A phenylalanine on a short helix lay at the heart of the site on the target, an imm11 family protein from Flavobacteriales. Acidic residues shared its helix, and nearby loops presented lysines. The binder was an antibody Fv.

Target sequence: MKYYFLKHIINEGDIYIPFEYGDSITLLRDNKDSKLKKIPFVGKKETDYYAVTGHVISNHFKTFLELNTIPNIEFIPITFENKKKEELKAYAIKFTTTEDCIDPEKSDVVILLDTIREINKISFKKDFNMKFFLIKGYDYEIVVDNDMKEAMEKSNLKGISFTVIDENYKF

Starting design: VH: QVQLQQSGAELARPGASVKLSCKASGYEAQWRAMQWLKQRPGQGLEWIGAIMITSQRTKFTQKFKDKATLTADKSSTTAYMQLSSLASEDSAVYYCARHNVDNLQLAYWGQGTTLTVSS VL: QAVVTQESALTTSPGETVTLTCRSSTGISLDSLFPNWVQEKPDHLFTGLIGGYQDQTPGVPARFSGSLIGDKAALIITGAQTEDEAIYFCALDDMNVRVFGGGTKLTVL

The predicted pose of the binder on its target:
């Protein structure tokens, strides 16, 4: 079974949420009190993936996920605003579970503050089989299997790419 | 209201490493990224990268990806930058800075930390 | 990576209006790149002046304003004063990286 990290790709002119607002996105997704004004977006060309932190996606991507019946996710609507008061209506993906899916004897990761901070090697447990998920302790990049990767490519989702998770993957 | 307090001047030899610190104080310090910048004498500013204090995620200008390591202590709202394999071109004043909420304005700046790399 | 271009130097006199400009090599509209203006005074004293091309930092003198003029961001100093002699940097967000211009040295004589 091959697994891939879903990567956020920004091309020139693409809309994205500035990296510096990642913690603010998470605060809004989790419905915690905040005195923050609306979070800004940059760029003009809409894509389907706007930020890794908070897993911010377009309606097109949300609809794709709904049609593929992904378990254990919720979509939290968030509106972003640029300096001209133009609105970007998007969704943050909230994962209701994370997966204890790596083989501890065959993997080599560095954990800091309950998160995986370095990946020297990831091996998945033999019987693990999911299509779209987060690794427990790695609430950063979404993992997909090969079938999901192919389905996303056929749906022409923009602003994403895939990096295979094999013995040579380093983070 | 927001104050950024940087660590003191550093003197280092070529090939060594140094760890600089920047403590943020003020309301909501946990939710604002800490940005790091470099200024060599008589030259402009270079953006090194940023770290989100709570999530610990980092972003770098490509030039600094293998030179700088950013970490943070969420409980004290202190950010750290380690510079490795020091060379003469690493001699500079290093700043931390914070954006404000609405517009990526680099409103708040630390006082700077001078690093001198000499043999 | 985008190149951010500023005038290298400008000279003005007390009381005059001076305009500093900032443009990007990409041709992308600057209103979507969040132009910032930062002032460096002697002894490495940095102050954020303008963000989002027009929003003043609280406490910045009213003579500093920002706008967009054509394909450029502008910092306008209305009634320049001798203490405004400084280096002024423009910064833009380019695909999640902050990119600074070379800075404009303003001389007030």
């Amino acid at each position: 079974m091959k697994y891939y990290f879903l990567k956020h790709i920004i091309n020139e002119g693409d809309i994205y949420i500035p990296f510096e607002y990642g913690d603010s996105i998470t605060l809004l997704r989790d419905n915690k009190d905040s005195k923050l004004k609306k979070i800004p977006f940059v760029g003009k060309k809409e894509t389907d993936y706007y930020a890794v932190t908070g897993h911010v996606i377009s309606n097109h991507f949300k609809t794709f996920l709904e049609l593929n019946t992904i378990p254990n996710i919720e979509f939290i609507p968030i509106t972003f605003e640029n300096k001209k008061k133009e609105e970007l209506k998007a969704y943050a993906i909230k994962f209701t579970t994370t997966e204890d899916c790596i083989d501890p004897e065959k993997s080599d990761v560095v954990i800091l503050l309950d998160t995986i901070r370095e990946i020297n090697k990831i091996s998945f447990k033999k019987d693990f089989n999911m299509k779209f998920f987060l690794i427990k302790g790695y609430d950063y990049e979404i993992v997909v299997d090969n079938d999901m990767k192919e389905a996303m490519e056929k749906s022409n989702l923009k602003g994403i790419s895939f990096t295979v998770i094999d013995e040579n993957y380093k983070f | 209201q927001v104050q950024l307090q940087q660590s003191g001047a550093e003197l280092a030899r070529p090939g060594a490493s140094v760890k600089l610190s920047c403590k943020a104080s003020g309301y909501e310090a946990q939710w604002r990224a800490m940005q790091w910048l470099k200024q060599r004498p008589g030259q402009g500013l270079e953006w090194i990268g940023a770290i989100m204090i709570t999530s610990q995620r980092t972003k770098f200008t490509q030039k600094f990806k293998d030179k700088a390591t950013l970490t943070a202590d969420k409980s004290s709202t202190t950010a750290y930058m380690q510079l490795s394999s020091l060379a003469s071109e690493d001699s500079a004043v290093y700043y931390c800075a914070r954006h404000n909420v609405d517009n990526l304005q680099l409103a708040y700046w630390g006082q700077g930390t001078t690093l001198t790399v000499s043999s | 990576q985008a190149v951010v271009t500023q005038e290298s130097a400008l000279t003005t006199s007390p009381g005059e209006t001076v305009t500093l400009t900032c443009r990007s090599s990409t041709g992308i509209s600057l209103d979507s790149l969040f132009p910032n203006w930062v002032q460096e005074k002697p002894d490495h004293l940095f102050t954020g002046l303008i963000g989002g091309y027009q929003d003043q930092t609280p406490g910045v003198p009213a003579r500093f304003s920002g706008s967009l003029i054509g394909d450029k961001a502008a910092l306008i100093i209305t009634g320049a004063q001798t203490e405004d002699e400084a280096i002024y940097f423009c910064a833009l967000d380019d695909m999640n990286v902050r990119v600074f211009g070379g800075g404009t040295k303003l001389t007030v004589l």

All structures and outcomes described here came from model predictions, not experiments. Numbering is sequential along each chain. Binder residues are marked heavy or light, and unmarked residues belong to the target. Each round modified the template, the best design up to that point.

Round 1 combined heavy Tyr27Phe + Glu28Val with light Asp31Asn + Met95Leu. Both heavy residues had grazed Lys35, light Asp31 had formed salt bridges with Lys44 and Lys84, and light Met95 had contacted Ile10, Asn11 and Tyr16. Predicted binding was weaker. The heavy pair left Lys35, and both light replacements made only faint contacts, suggesting a cost from lost charge pairing and packing.

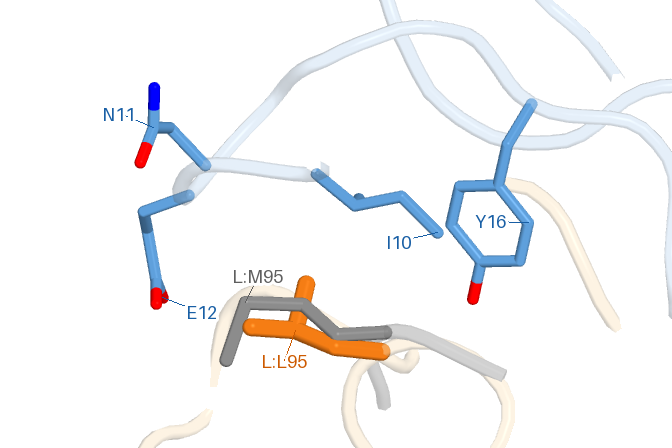
Light Met95Leu beside Ile10, Asn11, Glu12 and Tyr16, with the old side chain gray, the new one orange and target residues blue. Throughout, dashed lines are the polar contacts of just the one model drawn; some don't hold up in repeat predictions, and the text doesn't count them.

Round 2 made heavy Lys59Asn, where lysine had rested against Phe19. The prediction hardly moved, and the template was kept. Asparagine also reached the ring, so this contact apparently needed no positive charge.

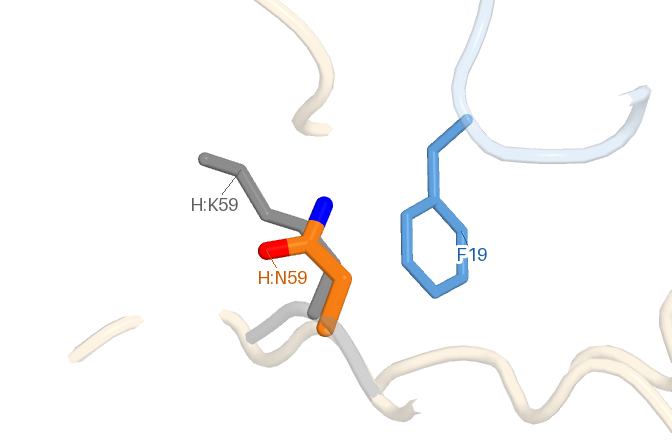
Heavy Lys59Asn beside Phe19.

Round 3 joined heavy His99Phe + Val101Thr to light Asp55Asn + Asp93Glu. The heavy pair had engaged Glu20 and Tyr21, while light Asp55 had paired with Lys83 and light Asp93 had hydrogen-bonded to Tyr16. The set was expected to hurt. That salt bridge and hydrogen bond disappeared, and light Glu93 lay near Glu20, where like charges may have repelled.

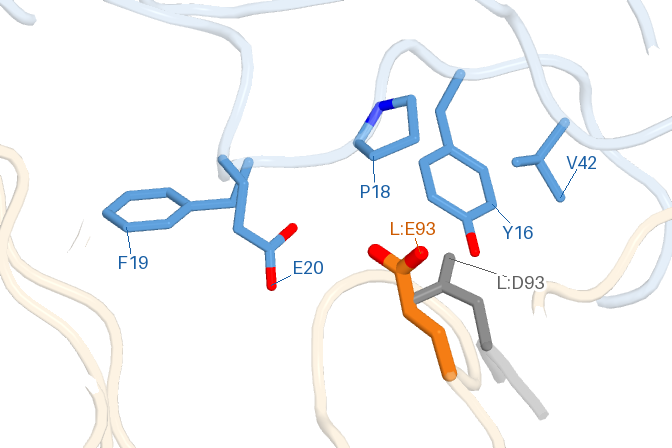
Light Asp93Glu with Tyr16, Phe19 and Glu20.

Round 4 introduced heavy Met52His + Ser55Phe + Thr58Ile and light Asn96Phe. Heavy Met52 had covered Phe19, Gly22, Asp23 and Thr53, and heavy Thr58 had brushed Phe19. Hydrogen bonds had linked heavy Ser55 to Asp23 and light Asn96 to Tyr16 and Phe19. By the model, this variant was far less likely to bind. No reliable binding geometry emerged, so crowding by the new rings remained a conjecture.

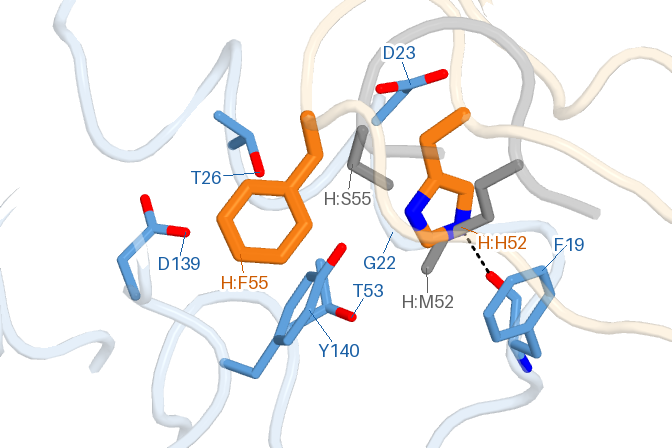
Heavy Met52His + Ser55Phe with Phe19, Gly22, Asp23 and Thr53.

Round 5 made heavy Met52Leu alone, replacing the methionine over Phe19, Gly22, Asp23 and Thr53. Predicted binding was stronger, and this design became the template. Leucine lay against Phe19, Glu20 and Gly22, where its compact, less flexible hydrophobic side chain plausibly fitted the helix better.

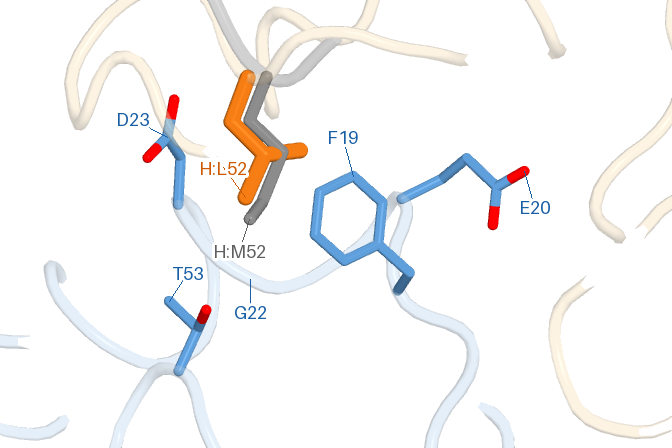
Heavy Met52Leu with Phe19, Glu20, Gly22, Asp23 and Thr53.

Round 6 combined heavy Ala33Tyr + Leu52Phe with light Phe34Ile + Asn96Tyr. The heavy pair had covered Phe19, Glu20 and Gly22, light Phe34 had touched Val42, and light Asn96 had engaged Tyr16, Pro18 and Phe19. Modelled binding was much weaker. The antibody shifted, light Tyr96 found no stable partner, and heavy Ser55 lost Asp23. The larger rings against the helix may have forced the movement.

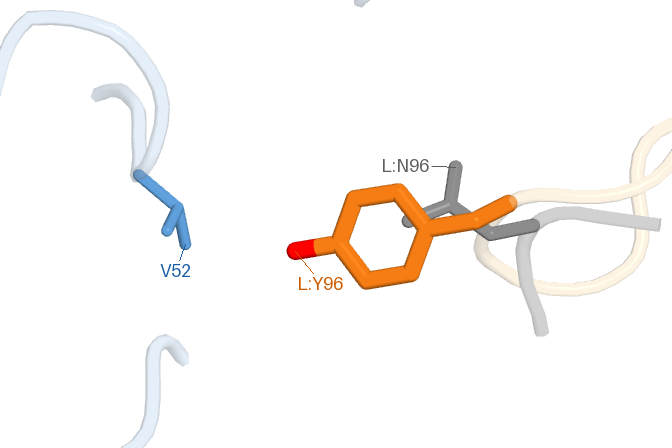
Light Asn96Tyr with target Val52, the old binder overlaid on the new pose.

Round 7 tested light Gly52Asn at a glycine that had skimmed Lys83. Expected binding was similar, and the template stood. Asparagine packed against Lys83, but light Asp31 lost its bridge to Lys44, possibly an even exchange.

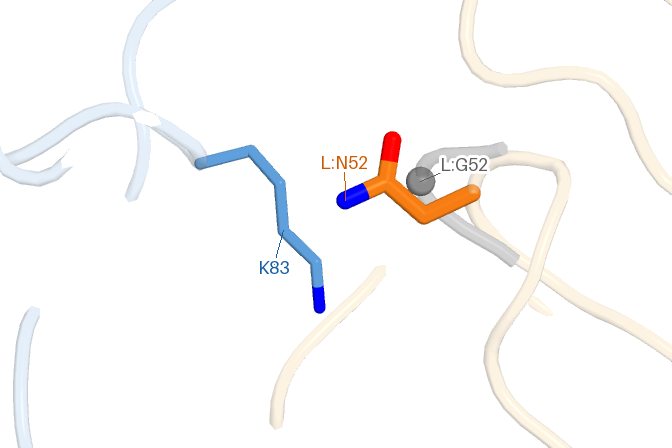
Light Gly52Asn beside Lys83.

In round 8, light Asp31Thr replaced the partner of Lys44 and Lys84. The design was less likely to bind, by the model. Neutral threonine formed neither salt bridge and only grazed Lys84. This isolated substitution suggested that the lysine pair favored a carboxylate.

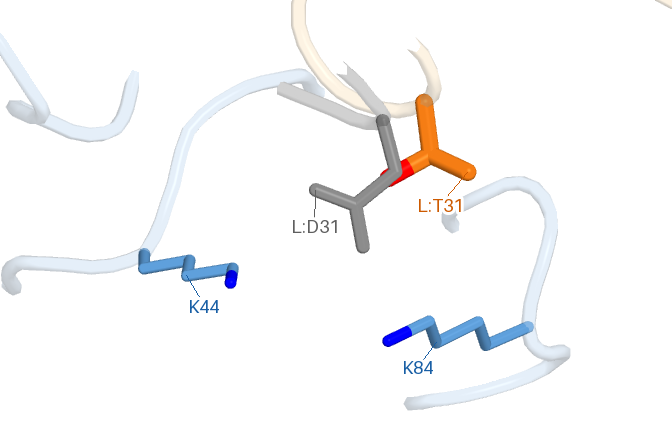
Light Asp31Thr with Lys44 and Lys84.

Round 9 brought heavy Ser55Tyr + Asp102Tyr and light Ser29Asp + Asp55Leu. Heavy Ser55 had bonded to Asp23 and light Asp55 to Lys83, while the others had made marginal contacts. Together they were expected to hurt. In a shifted pose, heavy Tyr55 reached Thr26, Thr53, Asp139 and Tyr140, heavy Tyr102 met Lys35, and light Asp29 bonded to the Gly43 backbone. These gains apparently did not repay the lost serine hydrogen bonds and Lys83 salt bridge.

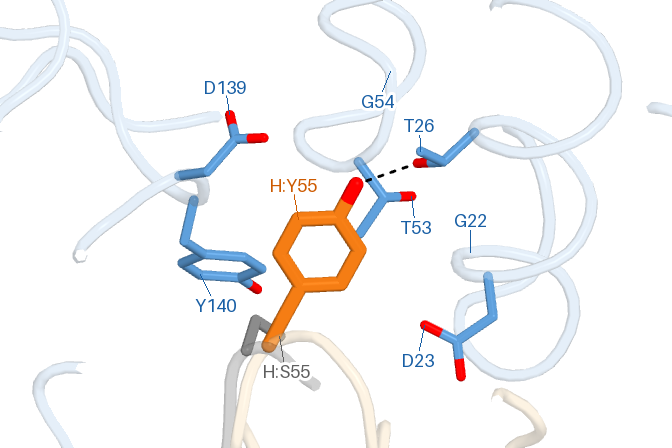
Heavy Ser55Tyr with Asp23, Thr26, Thr53, Asp139 and Tyr140, the old binder overlaid on the new pose.

Round 10 made heavy Ile53Asn at a residue whose backbone had hydrogen-bonded to Asp23. Predicted binding stayed about level, so isoleucine was retained. The bond persisted, presumably because asparagine offered the same backbone group.

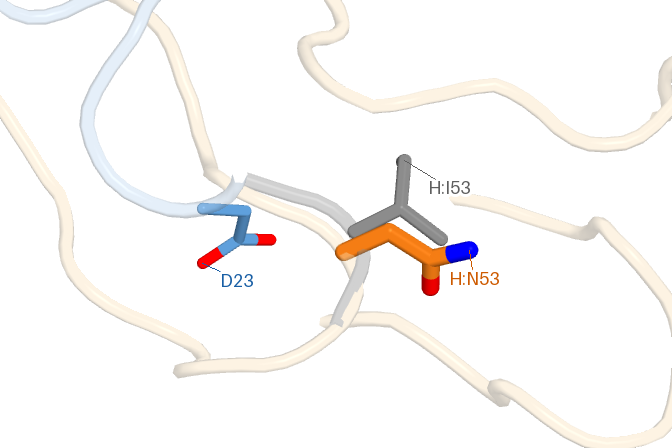
Heavy Ile53Asn beside Asp23.

Round 11 paired heavy Leu52Phe with light Asp31Asn + Ser32Asn + Arg98Lys. The old residues had respectively covered the Phe19 helix, bridged Lys44 and Lys84, touched Gly43 and brushed Glu20. Binding became far less likely, by the model. Light Lys98 gained a salt bridge to Glu20, but the antibody moved, heavy Phe52 missed Glu20, and both lysine bridges vanished. Extra bulk and lost charge may both have contributed.

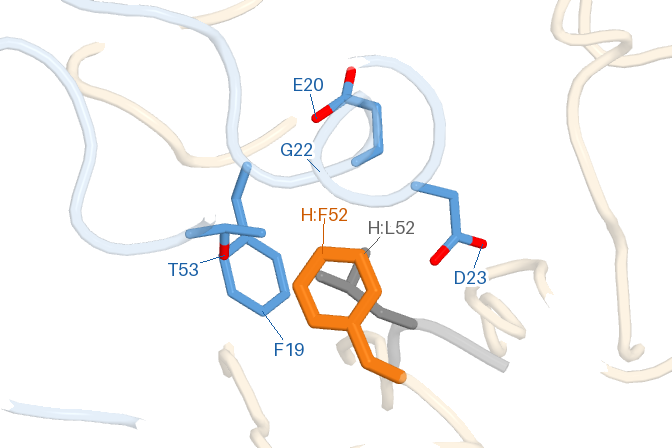
Heavy Leu52Phe with Phe19, Glu20 and Gly22.

Round 12 applied heavy Ala33Gly and light Asp31Glu + Tyr53Arg + Asn96Ile. These positions had respectively contacted Glu20, the Lys44 and Lys84 pair, Lys83, and the stretch from Tyr16 to Phe19. Computed binding was weaker. The pose changed, and the heavy Gly33 backbone bonded to Asp23, but light Ile96 disengaged and light Arg53 approached the similarly charged Lys85. Light Glu31 formed no salt bridge, hinting that geometry mattered alongside charge.

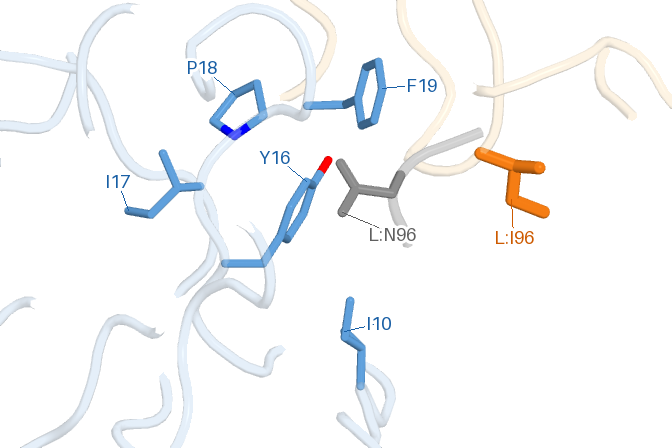
Light Asn96Ile with Tyr16, Pro18 and Phe19.

Round 13 tested light Thr26Ser, where threonine had only just reached Glu12. No appreciable effect was predicted, and the template remained. Serine made an equally faint contact, consistent with a peripheral position.

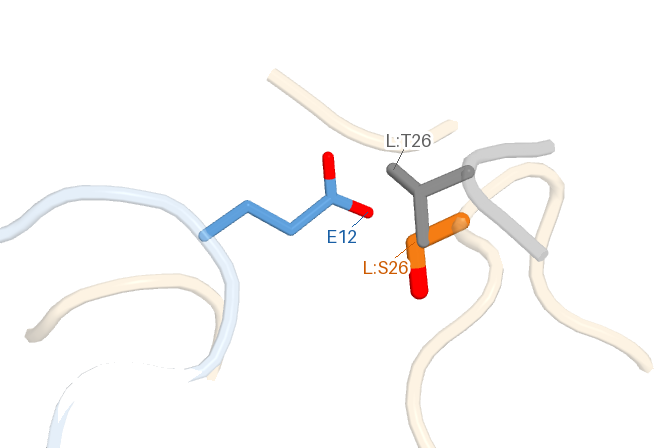
Light Thr26Ser beside Glu12.

Round 14 combined heavy Ala33Ser + Ile53Pro + His99Phe with light Arg98Trp. Heavy Ala33 had touched Glu20, heavy His99 both Glu20 and Tyr21, and the heavy Ile53 backbone Asp23, while light Arg98 had skimmed Glu20. The set was expected to help and was carried into the template. Light Trp98 hydrogen-bonded to Glu20, with heavy Ser33 and heavy Phe99 packed against the same glutamate. Heavy Pro53 gave up the backbone bond, and heavy Gln56 gained a hydrogen bond to Arg117. A better enclosure of Glu20 was a plausible cause, although no substitution was isolated.

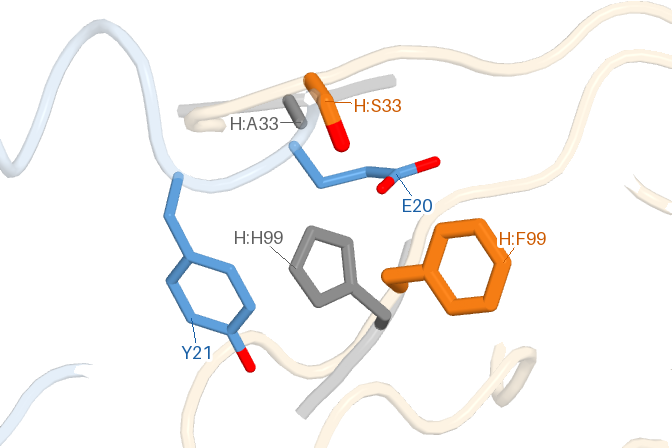
Heavy His99Phe + Ala33Ser with Glu20 and Tyr21.

Round 15 made heavy Thr54Arg, where both backbone and side chain had bonded to Asp23. The variant was about as likely to bind, by the model, and was not adopted. Arginine kept the backbone bond, hydrogen-bonded to Thr26 and paired with Asp30, but repulsion from Arg29 and Lys32 may have cancelled those gains.

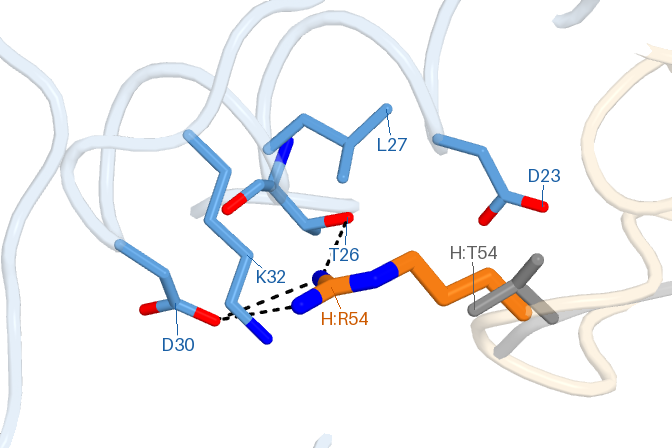
Heavy Thr54Arg with Asp23, Thr26, Leu27, Asp30 and Lys32.

Round 16 joined heavy Ser55Thr to light Ser32Leu + Asp93Glu + Asn96Tyr. Their former partners were, in order, Asp23, Lys44, Tyr16, and both Tyr16 and Phe19. Predicted binding was essentially unchanged, leaving the template in place. Heavy Thr55 preserved the Asp23 bonds, and light Leu32 lay against Lys44 and Lys84. Light Tyr96 spread across His8, Ile10, Tyr16, Pro18 and Phe19, perhaps offsetting the hydrogen bonds lost to Tyr16 and Phe19.

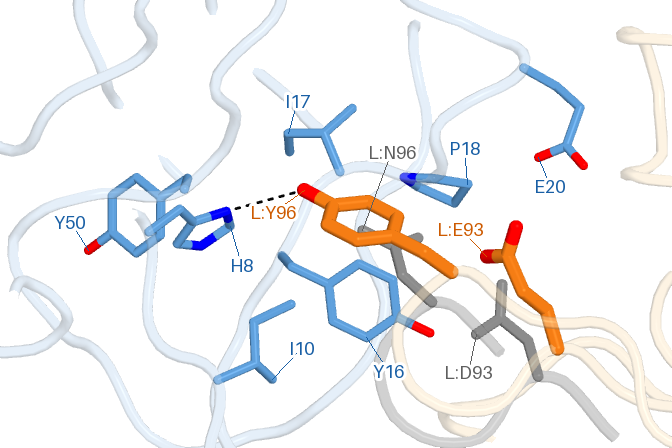
Light Asn96Tyr + Asp93Glu with His8, Ile10, Tyr16, Pro18 and Glu20.

Round 17 introduced heavy Arg32Tyr and light Ser32Leu + Phe34Ile + Asp55Asn. Heavy Arg32 had grazed the helix, and the light residues had respectively contacted Lys44, Pro40 with Val42, and Lys83. The set was expected neither to help nor to hurt, and was not kept. Light Leu32 stayed on Lys44, and light Ile34 touched Pro18 and Val42. The Lys83 salt bridge was lost, possibly balanced by new bonds to Lys35 from heavy Tyr32, heavy Glu28 and heavy Asp102.

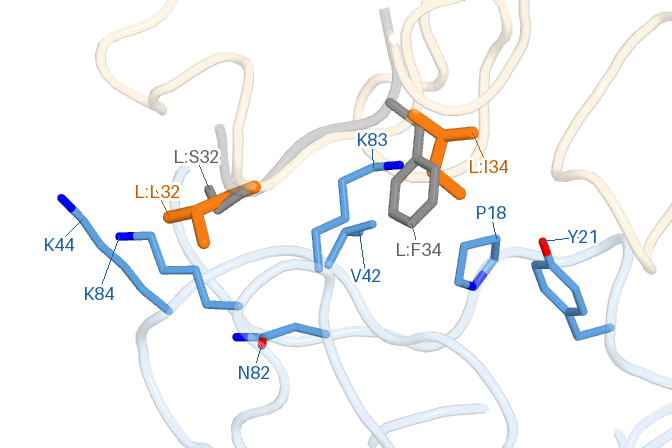
Light Ser32Leu + Phe34Ile with Pro18, Val42, Lys44 and Lys84.

The best design came from round 14 and carried heavy Ala33Ser + Met52Leu + Ile53Pro + His99Phe and light Arg98Trp. Its interface was confidently modelled, and its predicted binding was far stronger than that of the starting design.

Final design: VH: QVQLQQSGAELARPGASVKLSCKASGYEAQWRSMQWLKQRPGQGLEWIGAILPTSQRTKFTQKFKDKATLTADKSSTTAYMQLSSLASEDSAVYYCARFNVDNLQLAYWGQGTTLTVSS VL: QAVVTQESALTTSPGETVTLTCRSSTGISLDSLFPNWVQEKPDHLFTGLIGGYQDQTPGVPARFSGSLIGDKAALIITGAQTEDEAIYFCALDDMNVWVFGGGTKLTVL

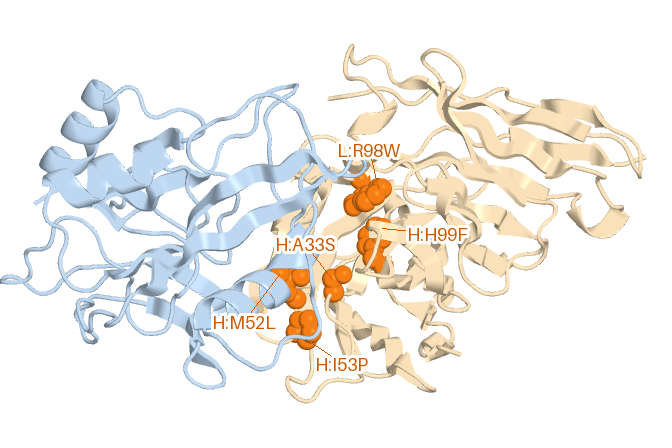
The final complex, with the target pale blue, the binder pale orange and side chains changed from the start as orange spheres.

Overall, the predictions favored a close fit around the Phe19 helix. That meant leucine at heavy 52 and a small hydroxyl side chain, serine or threonine, at heavy 55 for Asp23. Around Glu20 they favored heavy Ser33, heavy Phe99 and light Trp98, supported only as a group with heavy Pro53. At the lysine loops they favored aspartate at light 31, whereas the light Asp55 bridge could be lost when other contacts formed. Light 96 appeared to need contact with Tyr16 and Phe19, supplied by asparagine or, in one setting, tyrosine. The predictions argued against neutralizing light Asp31 and, on the evidence of combined substitutions only, against aromatic rings at heavy 33, 52 and 55.